# Tuning a nanobody against a Clostridium four-helix bundle protein

A helical surface that mixes charged, polar and oily side chains poses a chemical problem: a binder must cover the nonpolar parts without stranding the polar groups it takes out of water. The target here, a four-helix bundle protein from Clostridium, presents such a surface.

Target sequence: MEMHNNVRDFRQLKVWQMSISLMNEIYKVTSKFPIEEKYALTSQLLRASESISGNIAEGNSQLYVKKEINFLNTAIGSAAECRNWLIMAYNAGYITNTDFTYLDEQYESIIKMLFTMIKRIMNS

Starting nanobody: QVKLEESGGGLVQAGGSLRLSCAASERTVSRYDMAWFRQAPGAEREFVAVILWIGGRAYYADSVKGRFTISRDNAKVTVYLQMNNLKREDTAVYFCAVRRPGYILTDVEGYVYWGQGTQVTVSS

Predicted starting complex, target first:
Amino acid sequence: MEMHNNVRDFRQLKVWQMSISLMNEIYKVTSKFPIEEKYALTSQLLRASESISGNIAEGNSQLYVKKEINFLNTAIGSAAECRNWLIMAYNAGYITNTDFTYLDEQYESIIKMLFTMIKRIMNS
Amino acid sequence: QVKLEESGGGLVQAGGSLRLSCAASERTVSRYDMAWFRQAPGAEREFVAVILWIGGRAYYADSVKGRFTISRDNAKVTVYLQMNNLKREDTAVYFCAVRRPGYILTDVEGYVYWGQGTQVTVSS
């Protein structure tokens, strides 16, 4: 069972910083959704966006490498879930094509960064 | 203190072109996303285009896609808006601004250091 050699600070991770910034943007965009979505699309998108940063932080704090990979993989899933809910918000007319395209591309970048992190960990 | 100065506006016939410039007083501006907004008489300020400082990716309002191009020259600390195939609906005061983190691209509240604006008038 492989363990990390050093104490780490998830706040130094670029992918974590990006996930926090995007979560704030999601708060702004969902505030414009109809109130009917408060316990539906709004809550689902917010929960998924928060789960990304939460899993990155929890994974980065793990002593065991294998457990870190599992949390990072869960964060990938949560980012993909954000892309799914954003498609639904766009199709429903709640966000513009410009906002959708930007947000979708940002979550794609998070997924790519997390994938690279996992590959790096697996190769160390 | 950051100051932004727009120039290049004027009177142009429909179908014509203009190039707007936005010069920044501080070199630090080259490390921020920069955007153009516009405001027609009696209307709220609306998003036109943004260029991200990382990677240089640009995003556009649907109403201007394919006709307008945002670009930047980091050496001159200047942002440009090339406006082609102008329409009467493009008549507005055009403002440049600096984007602060945590706000969606199209949210006017996410922008600071607004210039004084340059008038664009499109005649039929």
């Amino acid at each position: 069972m492989e363990m990390h050699n050093n104490v780490r600070d998830f706040r130094q991770l670029k992918v974590w910083q990006m996930s926090i910034s995007l979560m704030n943007e999601i708060y702004k965009v969902t505030s414009k959704f109809p109130i009917e979505e408060k316990y539906a699309l709004t809550s689902q998108l917010l929960r998924a966006s928060e789960s990304i940063s939460g899993n990155i932080a929890e994974g980065n704090s793990q002593l065991y490498v294998k457990k870190e990979i599992n949390f990072l993989n869960t964060a990938i899933g949560s980012a993909a879930e954000c892309r799914n809910w954003l498609i639904m918000a766009y199709n429903a007319g709640y966000i513009t094509n410009t906002d959708f395209t930007y947000l979708d591309e940002q979550y794609e970048s998070i997924i790519k960064m997390l994938f690279t992190m996992i590959k790096r960990i697996m190769n160390s | 203190q950051v100051k932004l100065e727009e120039s290049g506006g004027g009177l142009v016939q429909a179908g014509g072109s203009l190039r707007l410039s936005c010069a920044a007083s501080e070199r630090t501006v080259s490390r921020y996303d920069m955007a153009w907004f516009r405001q027609a008489p009696g209307a709220e300020r609306e998003f036109v285009a943004v260029i991200l400082w990382i990677g240089g990716r640009a995003y556009y309002a649907d109403s201007v896609k394919g006709r307008f191009t945002i670009s930047r020259d980091n050496a001159k600390v200047t942002v440009y808006l090339q406006m082609n195939n102008l329409k009467r609906e493009d008549t507005a005061v055009y403002f440049c601004a600096v984007r602060r983190p945590g706000y969606i691209l199209t949210d006017v509240e996410g922008y600071v250091y607004w210039g004084q604006g340059t008038q664009v008038t499109v005649s039929s």

All structures and binding effects here come from computation, not measurement. Numbering is sequential along each chain and follows no antibody scheme. Each variant is compared with the template, the best design so far.

The starting binder grips the target mainly through two loops. In CDR2, Arg57 and Tyr59 meet target Glu105. In CDR3, Arg99 pairs with target Glu25, while residues 103 to 106 lie against target Lys28, Thr98, Asp99, Tyr102 and Leu103.

## G102F

Q: In which direction does G102F shift predicted affinity?

A: Neither; affinity is likely about unchanged. Gly102 in CDR3 only grazes target Ser21, Asn24, Glu25 and Lys28. Phenylalanine rests on Ser21 and Asn24, while binder Asp62 gains a hydrogen bond to target Asn97 and binder Asp107 a salt bridge to target Lys32. These additions bring no net benefit, so the template stays.

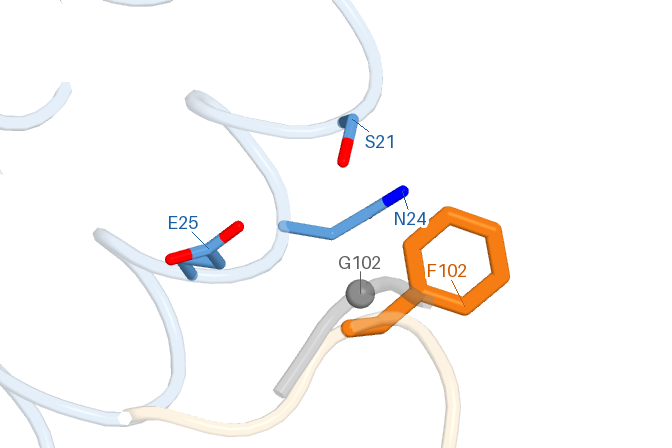
G102F beside target Ser21, Asn24 and Glu25, with the old residue gray, the new one orange and the target blue. Throughout, dashed lines are the polar contacts of just the one model drawn; some don't hold up in repeat predictions, and the text doesn't count them.

## G102K

Q: Is G102K a predicted upgrade or downgrade for binding?

A: A large downgrade. Glycine's light touch gives way to a complex that cannot be modelled reliably. Phenylalanine fits here, so size alone is an unlikely cause; the new positive charge near target Lys28 may be responsible.

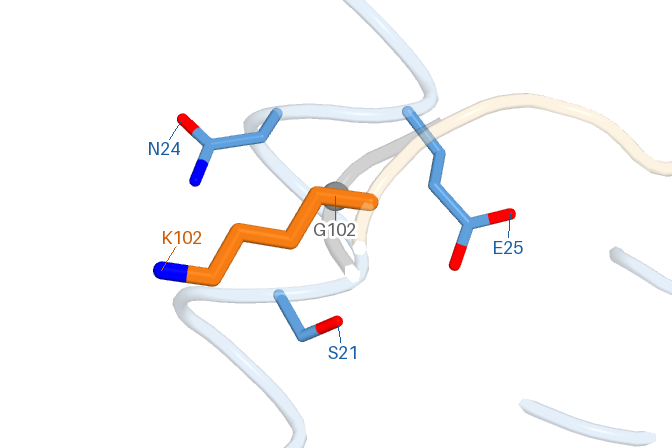
G102K with target Ser21, Asn24 and Glu25.

## L52A, R57F and Y59F

Q: If L52A, R57F and Y59F are the only differences from the template, does predicted binding stay the same?

A: No, it falls sharply, and the binder's placement becomes uncertain. All three sit in CDR2. Leu52 only brushes target Tyr102 and Gln106, but the two phenylalanines remove both a salt bridge and a hydrogen bond to target Glu105. That may strand its carboxylate, though no single mutation can be blamed.

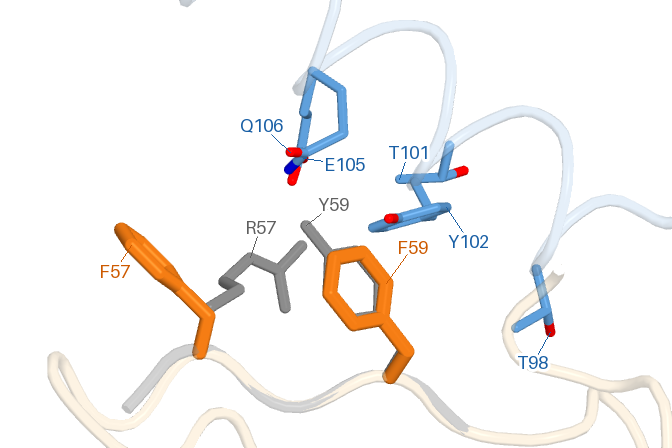
Y59F and R57F laid onto the template's pose, near target Thr101, Tyr102 and Glu105.

## R57L

Q: Does R57L improve modelled binding?

A: No, it makes it worse, leaving no dependable binding arrangement. Binder Arg57 forms a salt bridge with target Glu105, and leucine probably offers that acid only an oily neighbour.

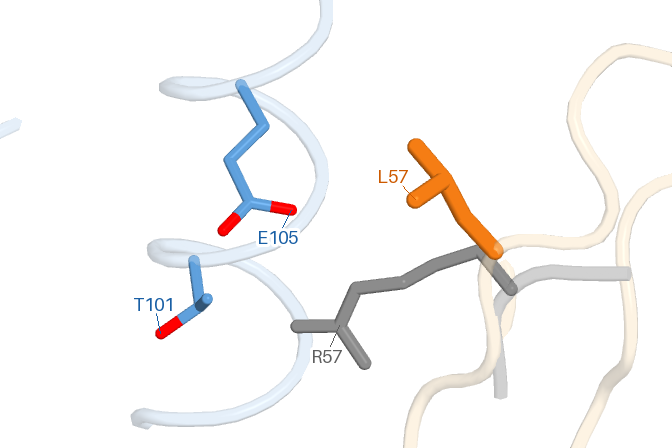
R57L with target Thr101 and Glu105.

## T106I

Q: Is T106I expected to enhance binding?

A: No, it greatly reduces it, and the complex is poorly defined. Thr106 in CDR3 nestles against target Thr98 and Asp99 and hydrogen-bonds to the latter. Isoleucine keeps the branched shape but is larger and has no hydroxyl, suggesting that this spot needs a small hydrogen-bond donor.

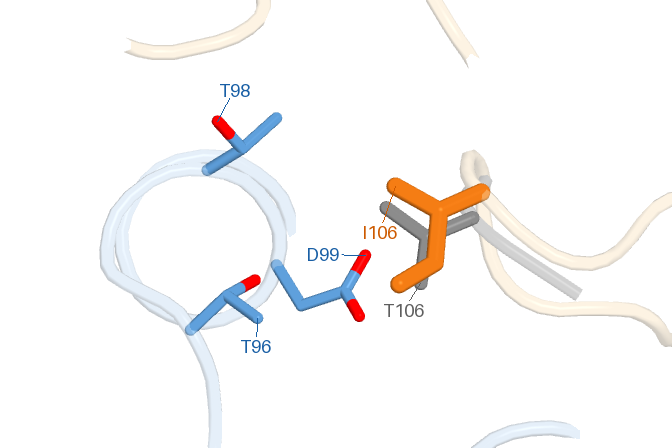
T106I with target Thr96, Thr98 and Asp99.

## G56D

Q: Which way does G56D move predicted affinity?

A: Neither way, to any real extent. Neither glycine nor aspartate at this CDR2 position makes lasting contact with the target, and the template is retained.

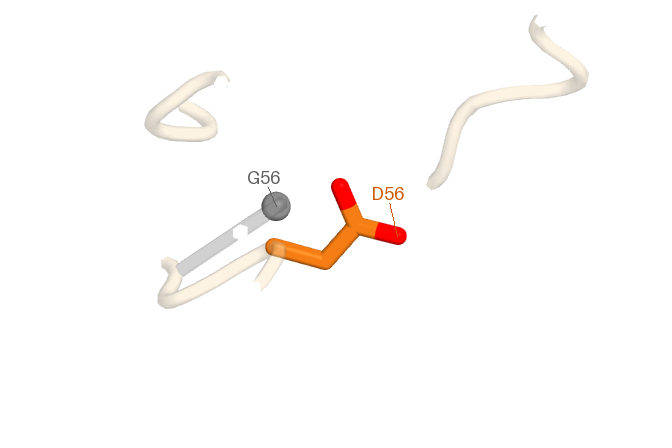
G56D, with no target residue close enough to show.

## R57W

Q: For predicted binding, is R57W an upgrade or a downgrade?

A: A severe downgrade, with no trustworthy placement of the binder. Tryptophan gives up the salt bridge to target Glu105, as leucine does, and its rigid bulk may add crowding.

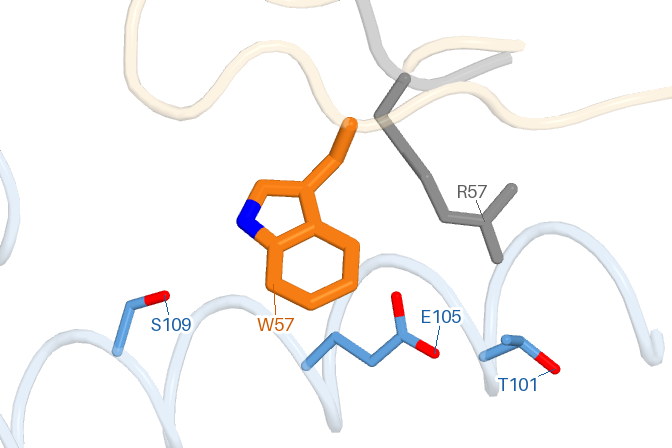
R57W with target Thr101, Glu105 and Ser109.

## Y59R, Y103K and T106K

Q: With only Y59R, Y103K and T106K changed, does computed binding hold steady?

A: No, it drops steeply, and no convincing complex emerges. Binder Tyr59 covers target Thr101, Tyr102 and Glu105, binder Tyr103 leans on target Lys28, and binder Thr106 bonds to target Asp99. Flexible cations may fit these spots poorly despite the nearby acids, but their separate effects are unresolved here.

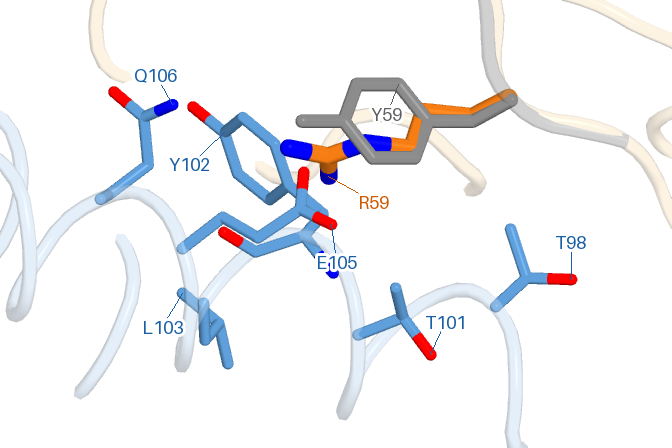
Y59R laid onto the template's pose, near target Thr101, Tyr102 and Glu105.

## Y59K

Q: Does Y59K improve predicted binding?

A: No, it makes it far worse, and the docking becomes unreliable. Lysine could in principle pair with target Glu105, but it probably cannot replace the flat ring that binder Tyr59 lays across target Thr101 and Tyr102.

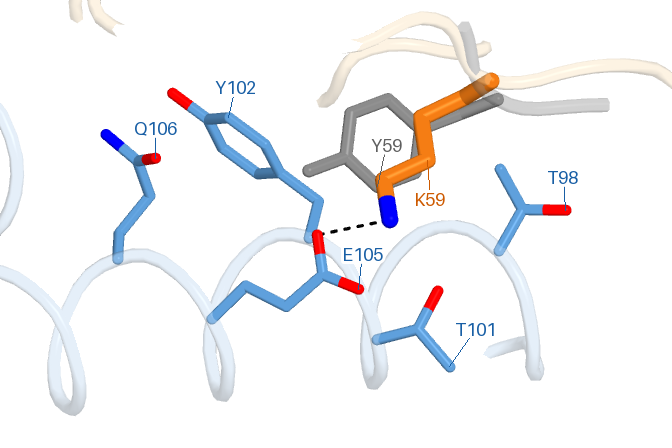
Y59K with target Thr101, Tyr102 and Glu105.

## I54V, R57S and L105I

Q: Do I54V, R57S and L105I together enhance modelled binding?

A: Yes, and this variant becomes the template. CDR2 position 54 stays clear of the target, and Ser57 gives up the salt bridge to target Glu105. In CDR3, Ile105 presses on target Tyr102 as leucine did, while neighbouring Ile104 now reaches target Val29. The salt bridge is evidently dispensable in this combination, but the variant does not show which mutation earns the gain.

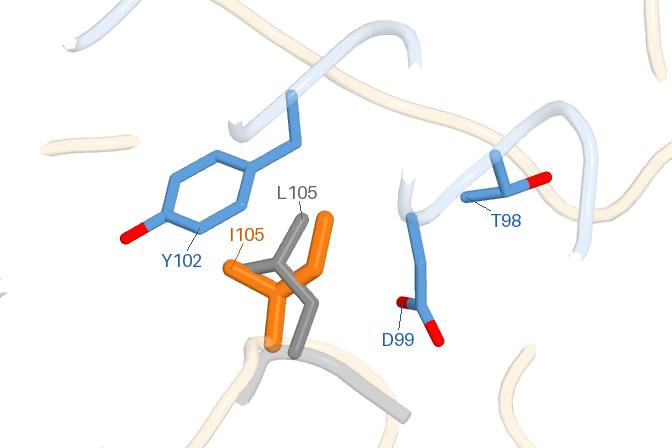
L105I with target Thr98, Asp99 and Tyr102.

## Y59F

Q: In which direction is Y59F expected to shift affinity?

A: Neither; it stays about level, so the template keeps Tyr59. Phenylalanine still covers target Thr101, Tyr102 and Glu105 but cannot hydrogen-bond to Glu105. A backbone bond from binder Gly102 to target Lys28 also disappears. The ring appears to matter more than its hydroxyl.

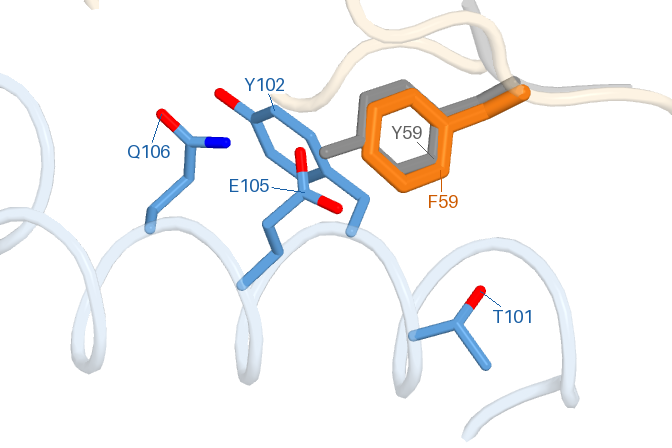
Y59F with target Thr101, Tyr102 and Glu105.

## G56E

Q: Is G56E an upgrade or a downgrade in predicted binding?

A: An upgrade, and it joins the template. Like the glycine it replaces, Glu56 in CDR2 has no persistent target contact. The contacts explain neither the gain nor why aspartate was neutral in the earlier template.

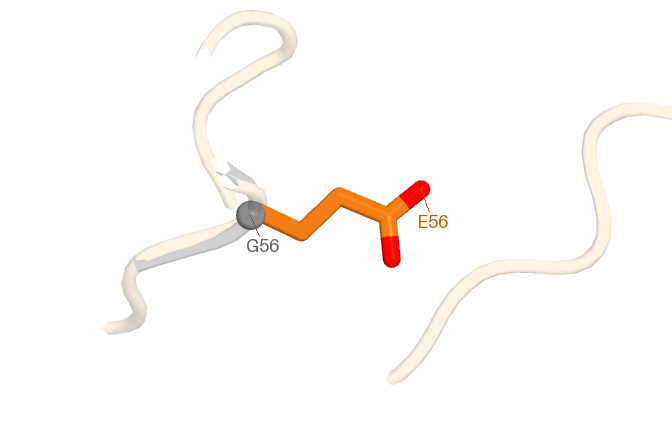
G56E, with no target residue close enough to show.

## Y59R

Q: If Y59R is the only difference from the template, does modelled binding remain the same?

A: No, it decreases greatly, and the binder finds no secure position. Arginine is a natural partner for target Glu105, yet it apparently cannot reproduce tyrosine's packing on target Thr101 and Tyr102.

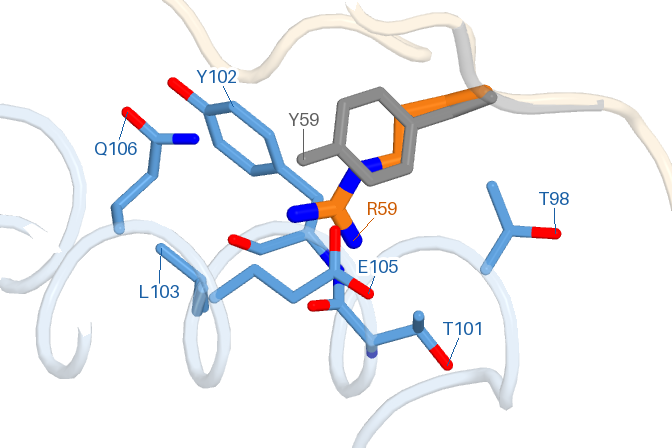
Y59R laid onto the template's pose, beside target Thr101, Tyr102 and Glu105.

## Y32K

Q: Does Y32K improve computed binding?

A: Yes, and it is carried into the template. This CDR1 position makes no regular contact with the target as either tyrosine or lysine. The effect may be indirect; the contacts give no explanation.

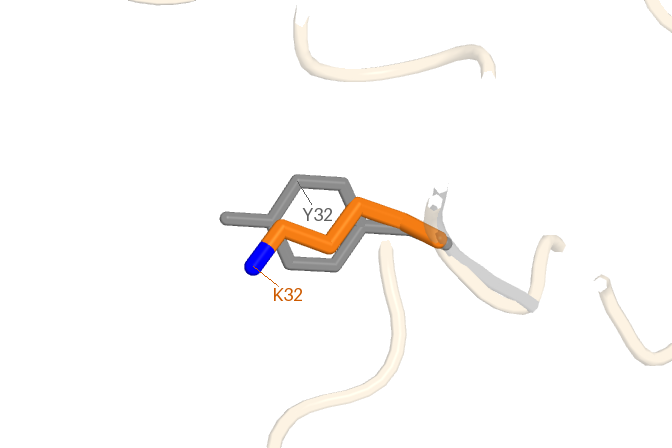
Y32K, with no target residue close enough to show.

## Y59E

Q: Is Y59E predicted to enhance binding?

A: No, it reduces it drastically, leaving the complex in doubt. Glutamate removes the binder's ring from target Thr101 and Tyr102 and probably repels target Glu105. Both charge signs fare badly here, which points to the lost ring as the shared cause.

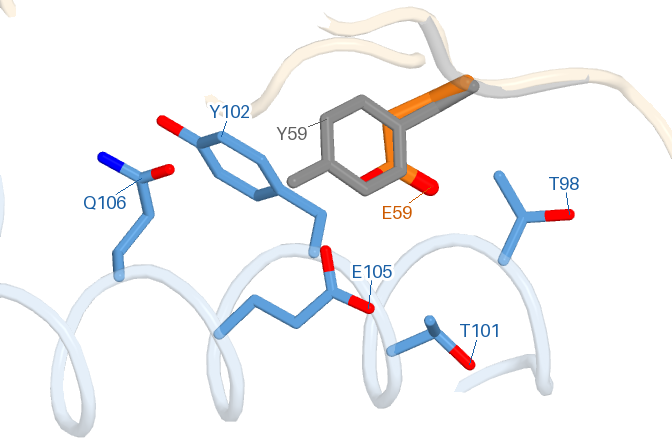
Y59E laid onto the template's pose, near target Thr101, Tyr102 and Glu105.

## I105L

Q: Which way does I105L shift expected affinity?

A: Far downward. Restoring this CDR3 leucine keeps the contact with target Tyr102, but binder Gly102 loses its backbone bond to target Lys28 and binder Ile104 leaves target Val29. Isoleucine branches closer to the backbone and may hold the loop in a better shape. This reversal isolates Ile105 as important in the present template.

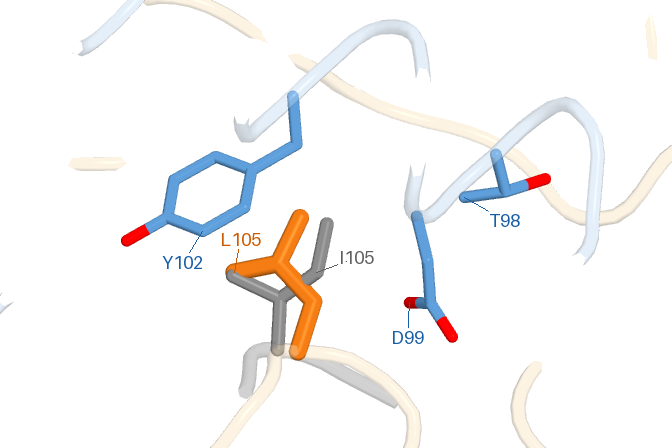
I105L with target Thr98, Asp99 and Tyr102.

## Y103A

Q: Does Y103A upgrade or downgrade predicted binding?

A: It is a downgrade. Tyr103 in CDR3 lies against target Lys28, whereas alanine only skims Glu25 and Lys28. Binder Ile104 shifts onto Lys28, abandoning target Asp99, Tyr102 and Leu103. New contacts from binder Leu52 to target Tyr102 and binder Asp107 to target Lys32 do not compensate. The tyrosine probably helps keep its neighbour seated.

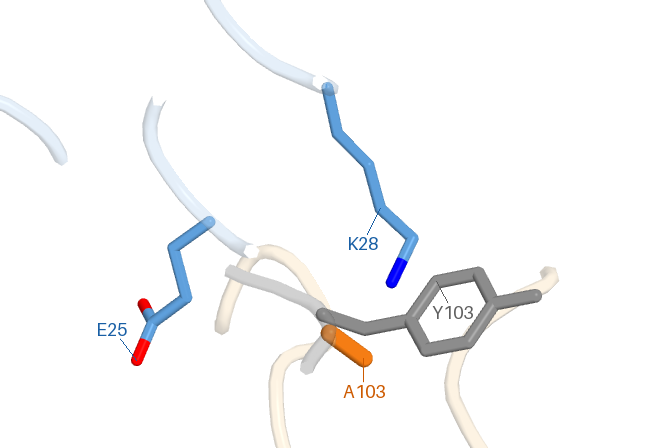
Y103A with target Glu25 and Lys28.

## The overall best design

The best design carries Y32K, I54V, G56E, R57S and L105I. It is predicted to bind far better than the starting nanobody, with a confidently modelled interface.

Final sequence: QVKLEESGGGLVQAGGSLRLSCAASERTVSRKDMAWFRQAPGAEREFVAVILWVGESAYYADSVKGRFTISRDNAKVTVYLQMNNLKREDTAVYFCAVRRPGYIITDVEGYVYWGQGTQVTVSS

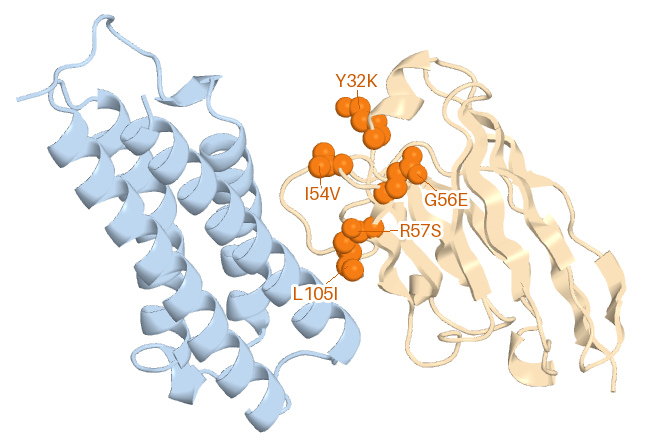
The final complex, with the target pale blue, the binder pale orange and the changed side chains as orange spheres.

## What this target wants from a binder

The predictions favor an aromatic ring at binder position 59, tyrosine or phenylalanine, lying over target Thr101, Tyr102 and Glu105. Beside it, the backbone of framework Tyr60 hydrogen-bonds to target Thr98.

CDR3 carries the rest. The models favor Tyr103 against target Lys28, Ile105 on target Tyr102, and the small, polar Thr106 bonded to target Asp99. Binder Gly102 bonds to target Lys28 through its backbone. Two residues are never varied but make central contacts: Arg99 reaches target Glu25 and Tyr102, and Ile104 spans target Val29, Asp99, Tyr102 and Leu103.

Away from the contacts, the predictions favor binder Lys32 and Glu56 for unclear reasons, and accept Ser57 in the company of Val54 and Ile105. They disfavor charges at binder position 59, large hydrophobic residues at 57, lysine at 102, alanine at 103, leucine at 105 and isoleucine at 106. On this surface, preserving modelled packing appears more valuable than offering each acid an opposite charge.